Designing a minibinder against a bacterial glutathione peroxidase

The site on this glutathione peroxidase, from the Terrabacteria group, posed an awkward chemical problem. It was built from loops, with a tryptophan and a few other greasy side chains scattered among amides, charges and exposed backbone. A binder had to cover the oily patches while supplying partners for the polar groups it took away from water.

The target sequence: MTQNIYDIEVKDKTGNYDSLEKYKGQVMVVVNTATQCGLSGQFNTLEELYQKYKDDGFVVLGFPSNQFANQEPGDDEEIAQTCQMNFGVTFPIYSKVDVNGKNESPLFTYLKKESKGMLGSSIKWNFTKFLIDQEGNVVQRYGPKDSPLKMEEQIKSLLSKNLK

The starting 80-residue minibinder: QKMTEEEVQEKIKKMSEEPQKVIAEVFEKYVDEFEEADIGMEDLVDPKVLEKVKKKLKKKNKLSPELEKFLNKLKEILKQ

Predicted complex (target, then binder):
Amino acid sequence: MTQNIYDIEVKDKTGNYDSLEKYKGQVMVVVNTATQCGLSGQFNTLEELYQKYKDDGFVVLGFPSNQFANQEPGDDEEIAQTCQMNFGVTFPIYSKVDVNGKNESPLFTYLKKESKGMLGSSIKWNFTKFLIDQEGNVVQRYGPKDSPLKMEEQIKSLLSKNLK
Amino acid sequence: QKMTEEEVQEKIKKMSEEPQKVIAEVFEKYVDEFEEADIGMEDLVDPKVLEKVKKKLKKKNKLSPELEKFLNKLKEILKQ
């Protein structure tokens, strides 16, 4: 059974499965996304955080999902292109997943279980964000309407530990 | 009587454009209230369930007059 986040395999936009092990030691934000959502301005805000902190050991991982009002209908290539072209996204966008239900991604099963706030609670909408520390611990779940900037103080706090 | 995620997605896809937009707008605008009351998309696609949704929101003190108007509008649209 999966013991930590870094052993979980995810499907990238080219169809290859890979683990999150390459992000070990970095602060991660994992977010379920939809390009046609009214909250899609959060792509820009997430990109701002990524650009500001990526050289300090920070990454944002986007996981598209069509489960909320069918707001992500395209294939993986179309989604990645839209994220780049319309929102300027440079952080990784993975293959589209389910985040709830029988076929939900093992990553989201793990994240929901390990969240300290509302343990086991289903994902309710697009742009739910999970903050993960450098050791793979889920630090906090942020709701759909929480601005990504709400995470910044905690991101800075986690990154300050790298300077010890 | 719980719909699966696939059943919810298919039901929404079969709707005309107006009900789909109303559902998305209501959920997006009030997702914080819906999270507090443990309300998901499956609860908004069935007009028979919407009175229960109002009761859950009222119990949590999250049923504003504006939200109630949106839920009433949604209920009428879904009956068509």

All structures and binding outcomes here were computed, not measured. A script chose the swaps, and each design was built on the running best and compared with it.

What E5Y produced was tighter predicted binding. In the binder's first helix, Glu5 had rested against the target's Asn100, while Tyr5 covered both Asn100 and Gly101. A flat ring plausibly suited a glycine, which leaves its backbone open to approach. This became the running best.

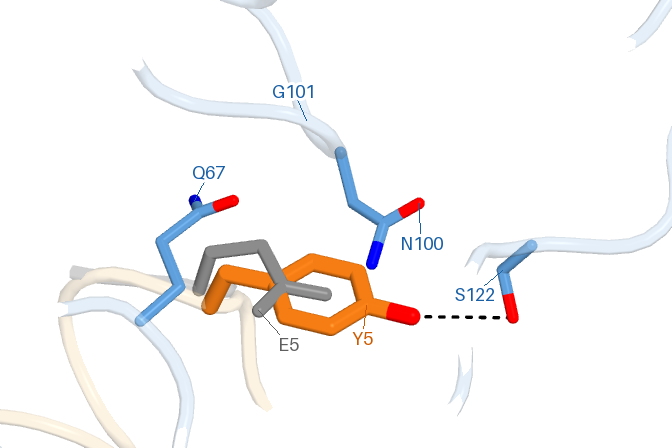
E5Y near the target's Asn100 and Gly101, with the old side chain gray, the new one orange and target residues blue. In every panel, a dashed line is a polar contact in that particular model; only those that persist from model to model count as bonds in the text.

The E6L/K13Q/E28Y/V31I variant's modelled grip was far looser than before. It had no reliable placement on the target, so there were no new contacts to read. In the second helix, Glu28 had hydrogen-bonded to the backbone of the target's Gly38 and Leu39, and Val31 had touched Trp125, Pro144 and Lys145. Extra bulk there may have hurt, but the swaps could not be separated.

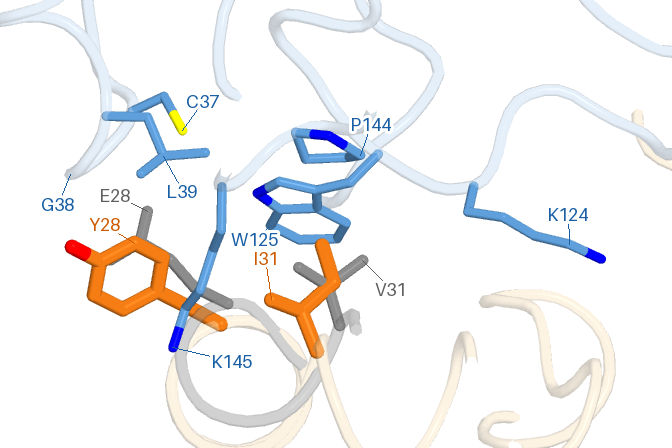
E28Y and V31I beside the target's Gly38, Leu39, Trp125 and Pro144.

I12F/F27Y/E28F/D32E was predicted to leave the binder less able to bind. Phe12 added the target's Asn70 to an existing Ala69 contact, and Tyr27 and Glu32 kept their predecessors' partners. Phe28 lay against the target's Leu39, Trp125 and Lys145 but gave up the hydrogen bonds to Gly38 and Leu39. That was a possible cause, since a phenyl ring cannot satisfy backbone polar groups.

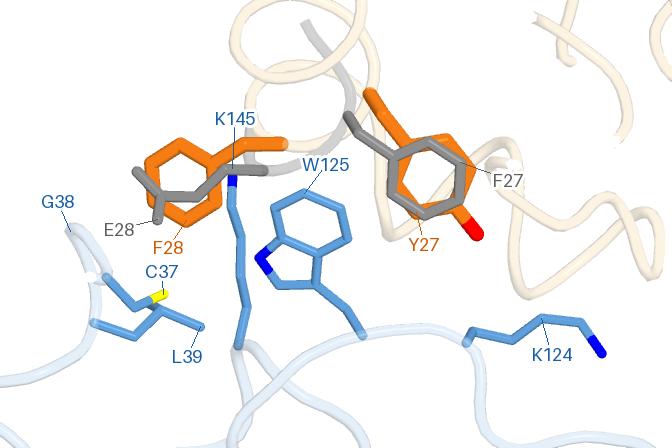
E28F and F27Y with the target's Gly38, Leu39, Lys124 and Trp125.

Per the model, Q9K/M41V probably enhanced recognition of the target. Lys9 kept a backbone hydrogen bond to the target's Asn70 but lost glutamine's contacts with Asn66 and Gln67. In a binder loop, Val41 held on to Trp125 and let go of Ala69. These losses did not explain the gain, though a positive charge may have suited the nearby target Asp98. Both swaps were carried forward.

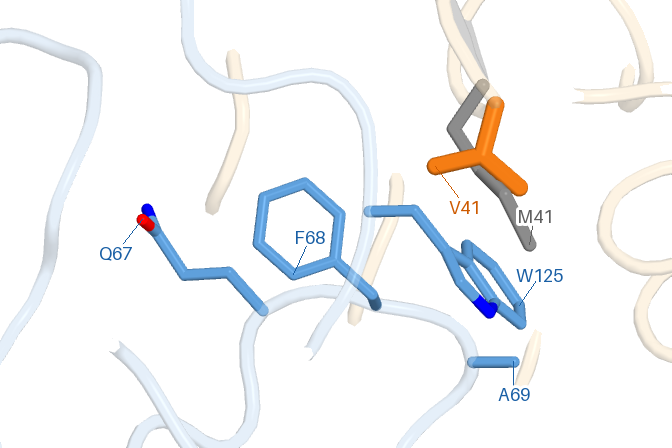
M41V among the target's Phe68, Ala69 and Trp125.

The bottom line on E28D was improved predicted binding. Glu28 had spread across the target's Gly38, Leu39 and Trp125, bonding to the backbone of the first two. Asp28, one carbon shorter, sat against Gly38 and hydrogen-bonded to Trp125. It may have placed the same carboxylate with less flexibility to sacrifice. The swap joined the running best.

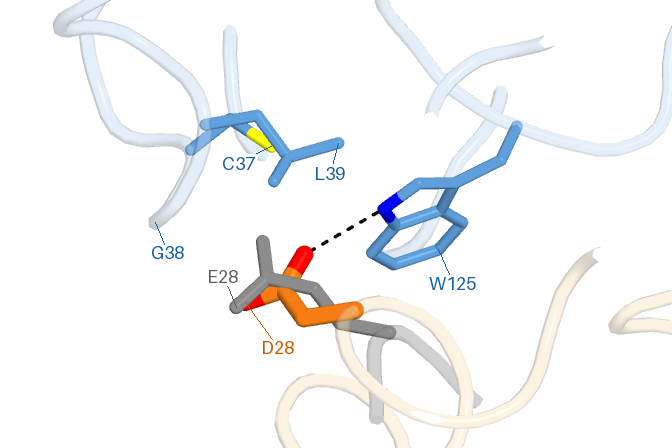
E28D next to the target's Gly38, Leu39 and Trp125.

The D28F/G40A swaps sharply reduced predicted affinity, and no dependable bound arrangement emerged. Phenylalanine removed the carboxylate that had bonded to the target's Trp125, while alanine may have strained the binder loop where Gly40 had only grazed Lys124. Either could have been responsible, although large rings at position 28 had featured in earlier losses too.

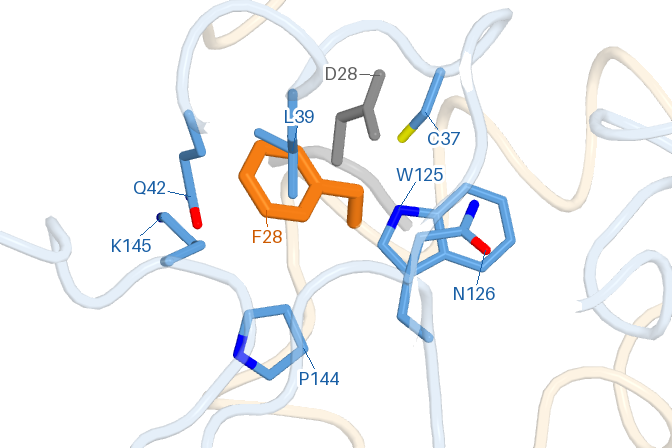
D28F, laid onto the earlier design's pose, near the target's Leu39, Trp125 and Lys145.

What A24G/V31W produced was much weaker predicted binding. The binder's Ala24 had packed against the target's Trp125, which Gly24 merely brushed. Trp31 added Trp125 and Gly143 to valine's partners, Pro144 and Lys145, but the binder's Asp32 and Glu35 lost their contacts. The big ring may have displaced the second helix, or glycine may have destabilized it.

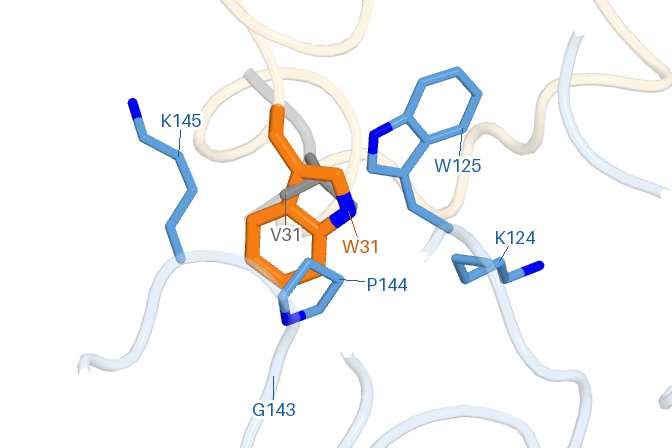
V31W against the target's Trp125, Gly143, Pro144 and Lys145.

The K79E variant's predicted grip was about as tight as before. Position 79, in the binder's fourth helix, made no lasting target contact with either charge, which probably explained the indifference. The running best kept its lysine.

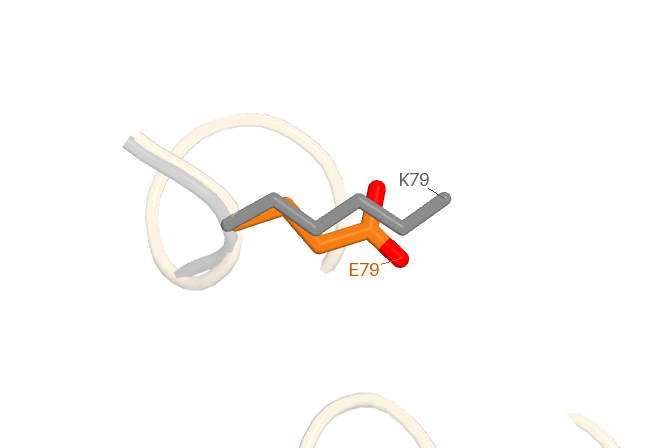
K79E, with no target residue close enough to be drawn.

Q1N/V41Q was expected to leave the binder about as able to bind. Position 1 stayed clear of the target. Where Val41 had touched Trp125, Gln41 also met Phe68 and hydrogen-bonded to the backbone of the target's Gln67 and Ala69. The new bonds may only have repaid the cost of taking an amide out of water. Neither swap was kept.

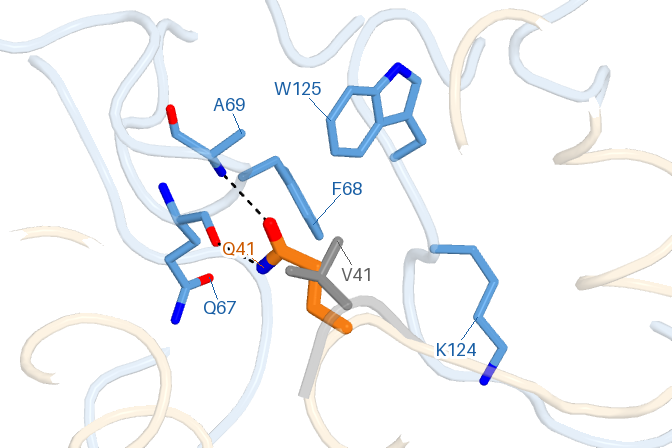
V41Q beside the target's Gln67, Phe68, Ala69 and Trp125.

Per the model, I12N/E35M probably impaired recognition severely. Ile12 had covered the target's Ala69, whereas Asn12 hardly reached Asn70. Met35 kept the Lys124 contact and added Pro144, but removed a negative charge from beside that target lysine. Lost nonpolar cover and lost charge pairing were both plausible costs.

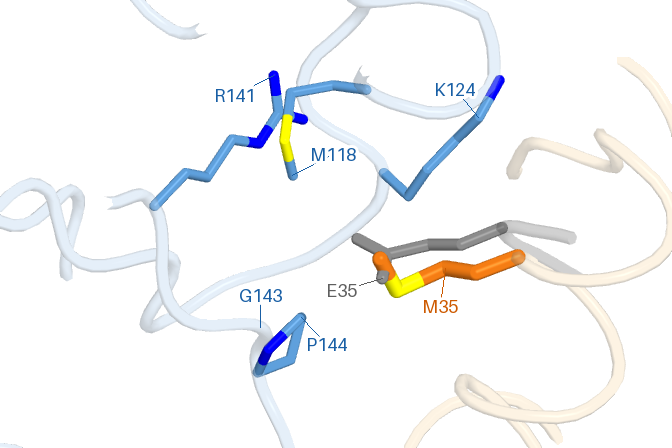
E35M near the target's Lys124, Arg141 and Pro144.

For I12V/D46E/V49L/N61G, the bottom line was improved predicted binding. Val12 covered the target's Ala69 as isoleucine had, and the other swaps lay off the interface. Nearby, the binder's Glu6 gained hydrogen bonds to the backbone of the target's Lys102 and Asn103, while Lys9 traded its Asn70 bond for a salt bridge with Asp98. The first helix may have settled better, though no single swap could be credited. All four were carried forward.

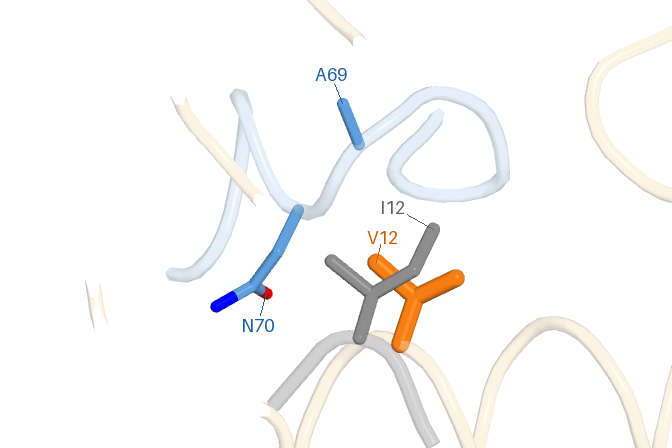
I12V facing the target's Ala69 and Asn70.

The Y5L/P19N swaps greatly reduced predicted affinity. Leu5 touched the target's Asn100 but not Gly101, and the newly gained bonds of the binder's Glu6 and Lys9 disappeared. The tyrosine ring may have been steadying that helix. Position 19 had no steady target contact, but losing its proline could have altered the binder's shape.

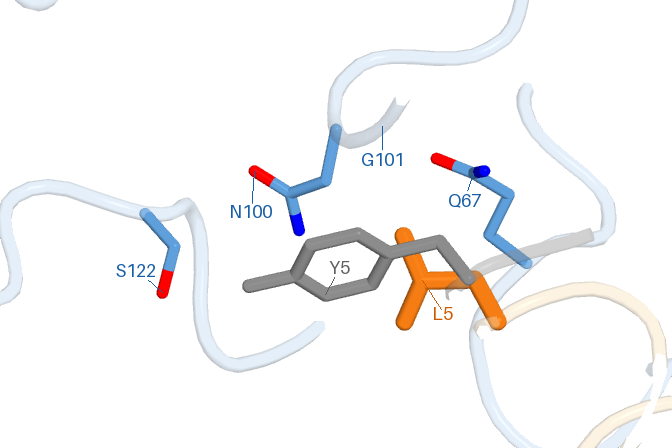
Y5L near the target's Asn100 and Gly101.

What Y5F/E35F produced was much weaker predicted binding. Phe5 still covered the target's Asn100 and Gly101, and Phe35 still touched Lys124, so the contacts offered little explanation. Chemically, the binder had lost a hydroxyl in polar surroundings and an acid beside a lysine, and either might have mattered.

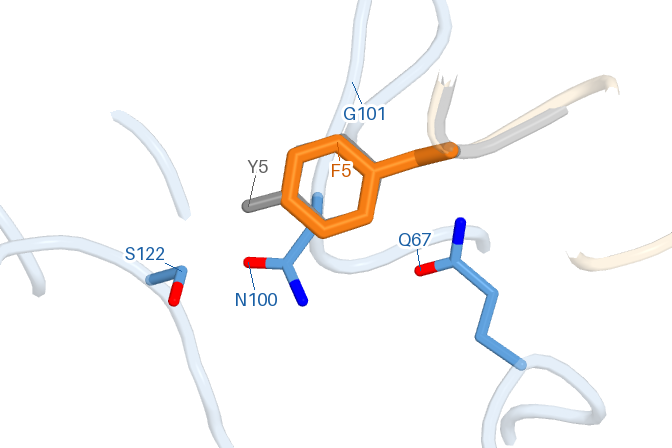
Y5F with the target's Gln67, Asn100, Gly101 and Ser122.

The Y5F/K9E/E35F/D38N variant's computed grip was far looser than the running best's. The phenylalanines kept the old partners, with Phe35 also reaching the target's Pro144. Glu9 replaced the salt bridge to Asp98 with a like-charge encounter, and in a binder loop Asn38 reduced a salt bridge with Lys124 to a hydrogen bond. Both looked unfavorable, but the phenylalanine pair had already fared very poorly without them.

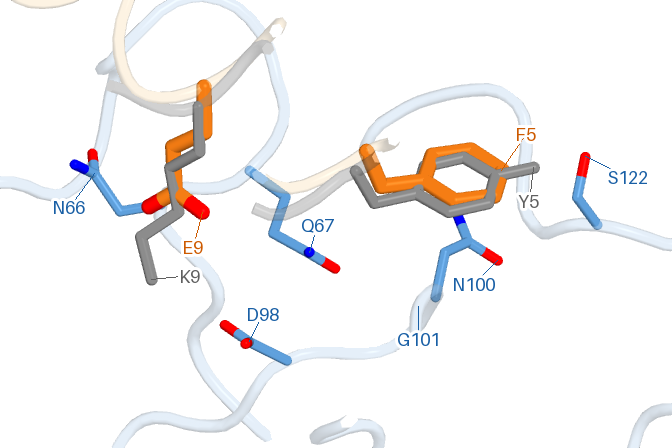
Y5F and K9E near the target's Gln67, Asp98, Asn100 and Gly101.

Y5E/S16M/D28E/V53I was predicted to leave the binder far less able to bind. Glu5 lost steady contact with the target, and the binder's Glu6 lost its backbone partners. Glu28 kept the hydrogen bonds that Asp28 by then made to the target's Gly38 and Trp125, and added packing. Positions 16 and 53 stayed off the interface. The result fitted the undoing of two swaps that had each helped alone.

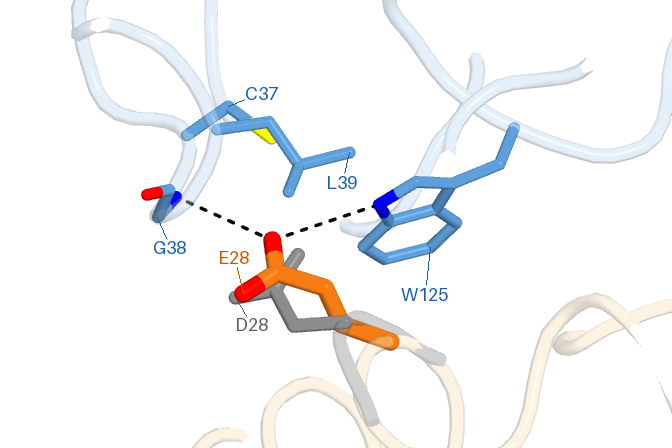
D28E beside the target's Gly38, Leu39 and Trp125.

Per the model, E6H/V41W probably damaged recognition badly. His6 lost glutamate's bonds to the target's Lys102 and Asn103. Trp41 added Ala69 to valine's partners, Phe68 and Trp125, but the binder's Val12 lost Ala69 and its Lys9 lost Asp98. A missing carboxylate, a crowding ring or both may have dislodged the first helix.

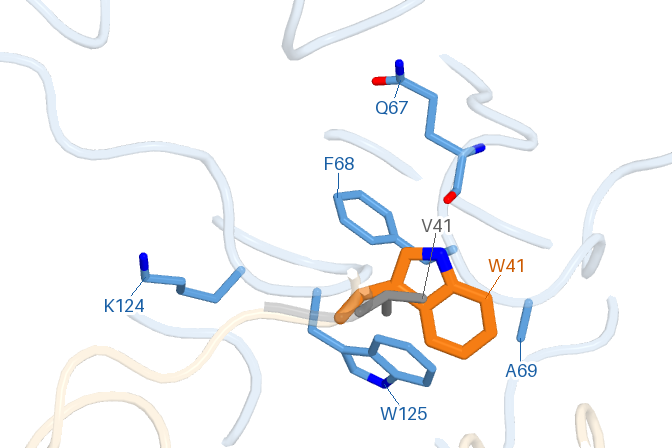
V41W among the target's Phe68, Ala69 and Trp125.

The bottom line on K9I was poorer predicted binding. Ile9 leaned on the target's Gln67 but could not replace the salt bridge with Asp98. As a lone swap, it suggested that charge pairing was worth more here than nonpolar contact.

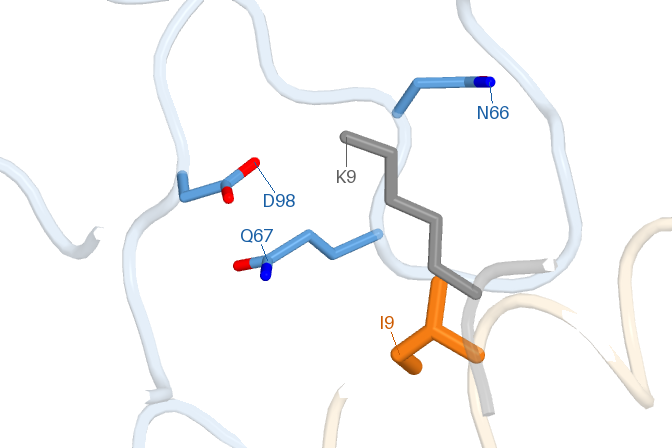
K9I near the target's Asn66, Gln67 and Asp98.

The E6K swap reduced predicted affinity. Glu6 had sat close to the target's Asp98, so reversing its charge might have seemed helpful. Yet Lys6 found no steady partner, the bonds to the Lys102 and Asn103 backbone vanished, and the binder's Lys9 lost its salt bridge. Those interactions apparently outweighed the repulsion.

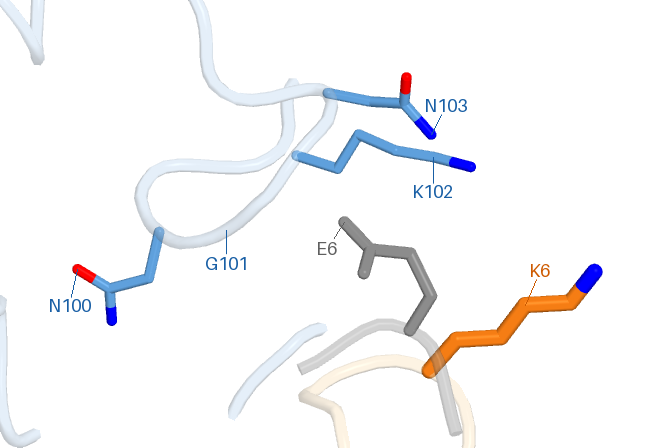
E6K facing the target's Gly101, Lys102 and Asn103.

The best design overall carried E5Y/Q9K/I12V/E28D/M41V/D46E/V49L/N61G. It had a confidently modelled interface and was predicted to bind far better than the start.

Its sequence: QKMTYEEVKEKVKKMSEEPQKVIAEVFDKYVDEFEEADIGVEDLVEPKLLEKVKKKLKKKGKLSPELEKFLNKLKEILKQ

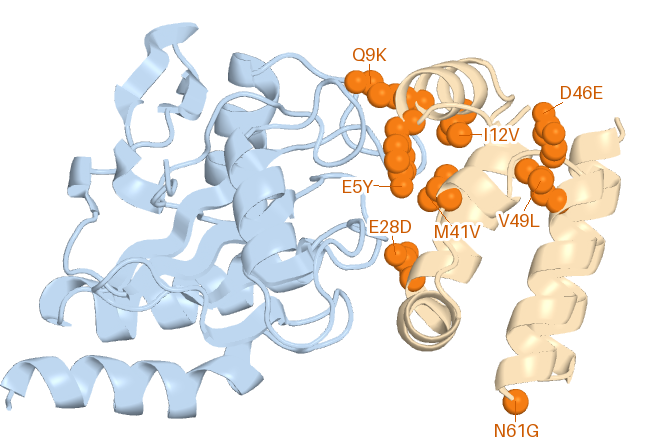
The whole final complex, with the target pale blue, the binder pale orange and side chains that differ from the start as orange spheres.

On the binder's first helix, the predictions favored tyrosine at 5 over the target's Asn100 and Gly101, glutamate at 6 for the Lys102 and Asn103 backbone, and lysine at 9 opposite Asp98, each backed by a lone swap. A modest nonpolar side chain at 12 covered Ala69.

The target's Trp125 was the other focus. The predictions favored a short acid at binder position 28, bonding to that tryptophan and the Gly38 backbone, with Ala24, Phe27 and Val41 packed around the ring, though glutamine seemed tolerated at 41. The binder's Lys29, Val31 and Asp32 met the target's Lys145, with Val31 also on Pro144, while the acids at 35 and 38 faced Lys124.

The predictions argued against removing the charges at 6 and 9. Less firmly, because those swaps came in groups, they disfavored replacing the acid at 35 with a greasy residue or putting large rings at 28, 31 or 41, even where that bought extra contact.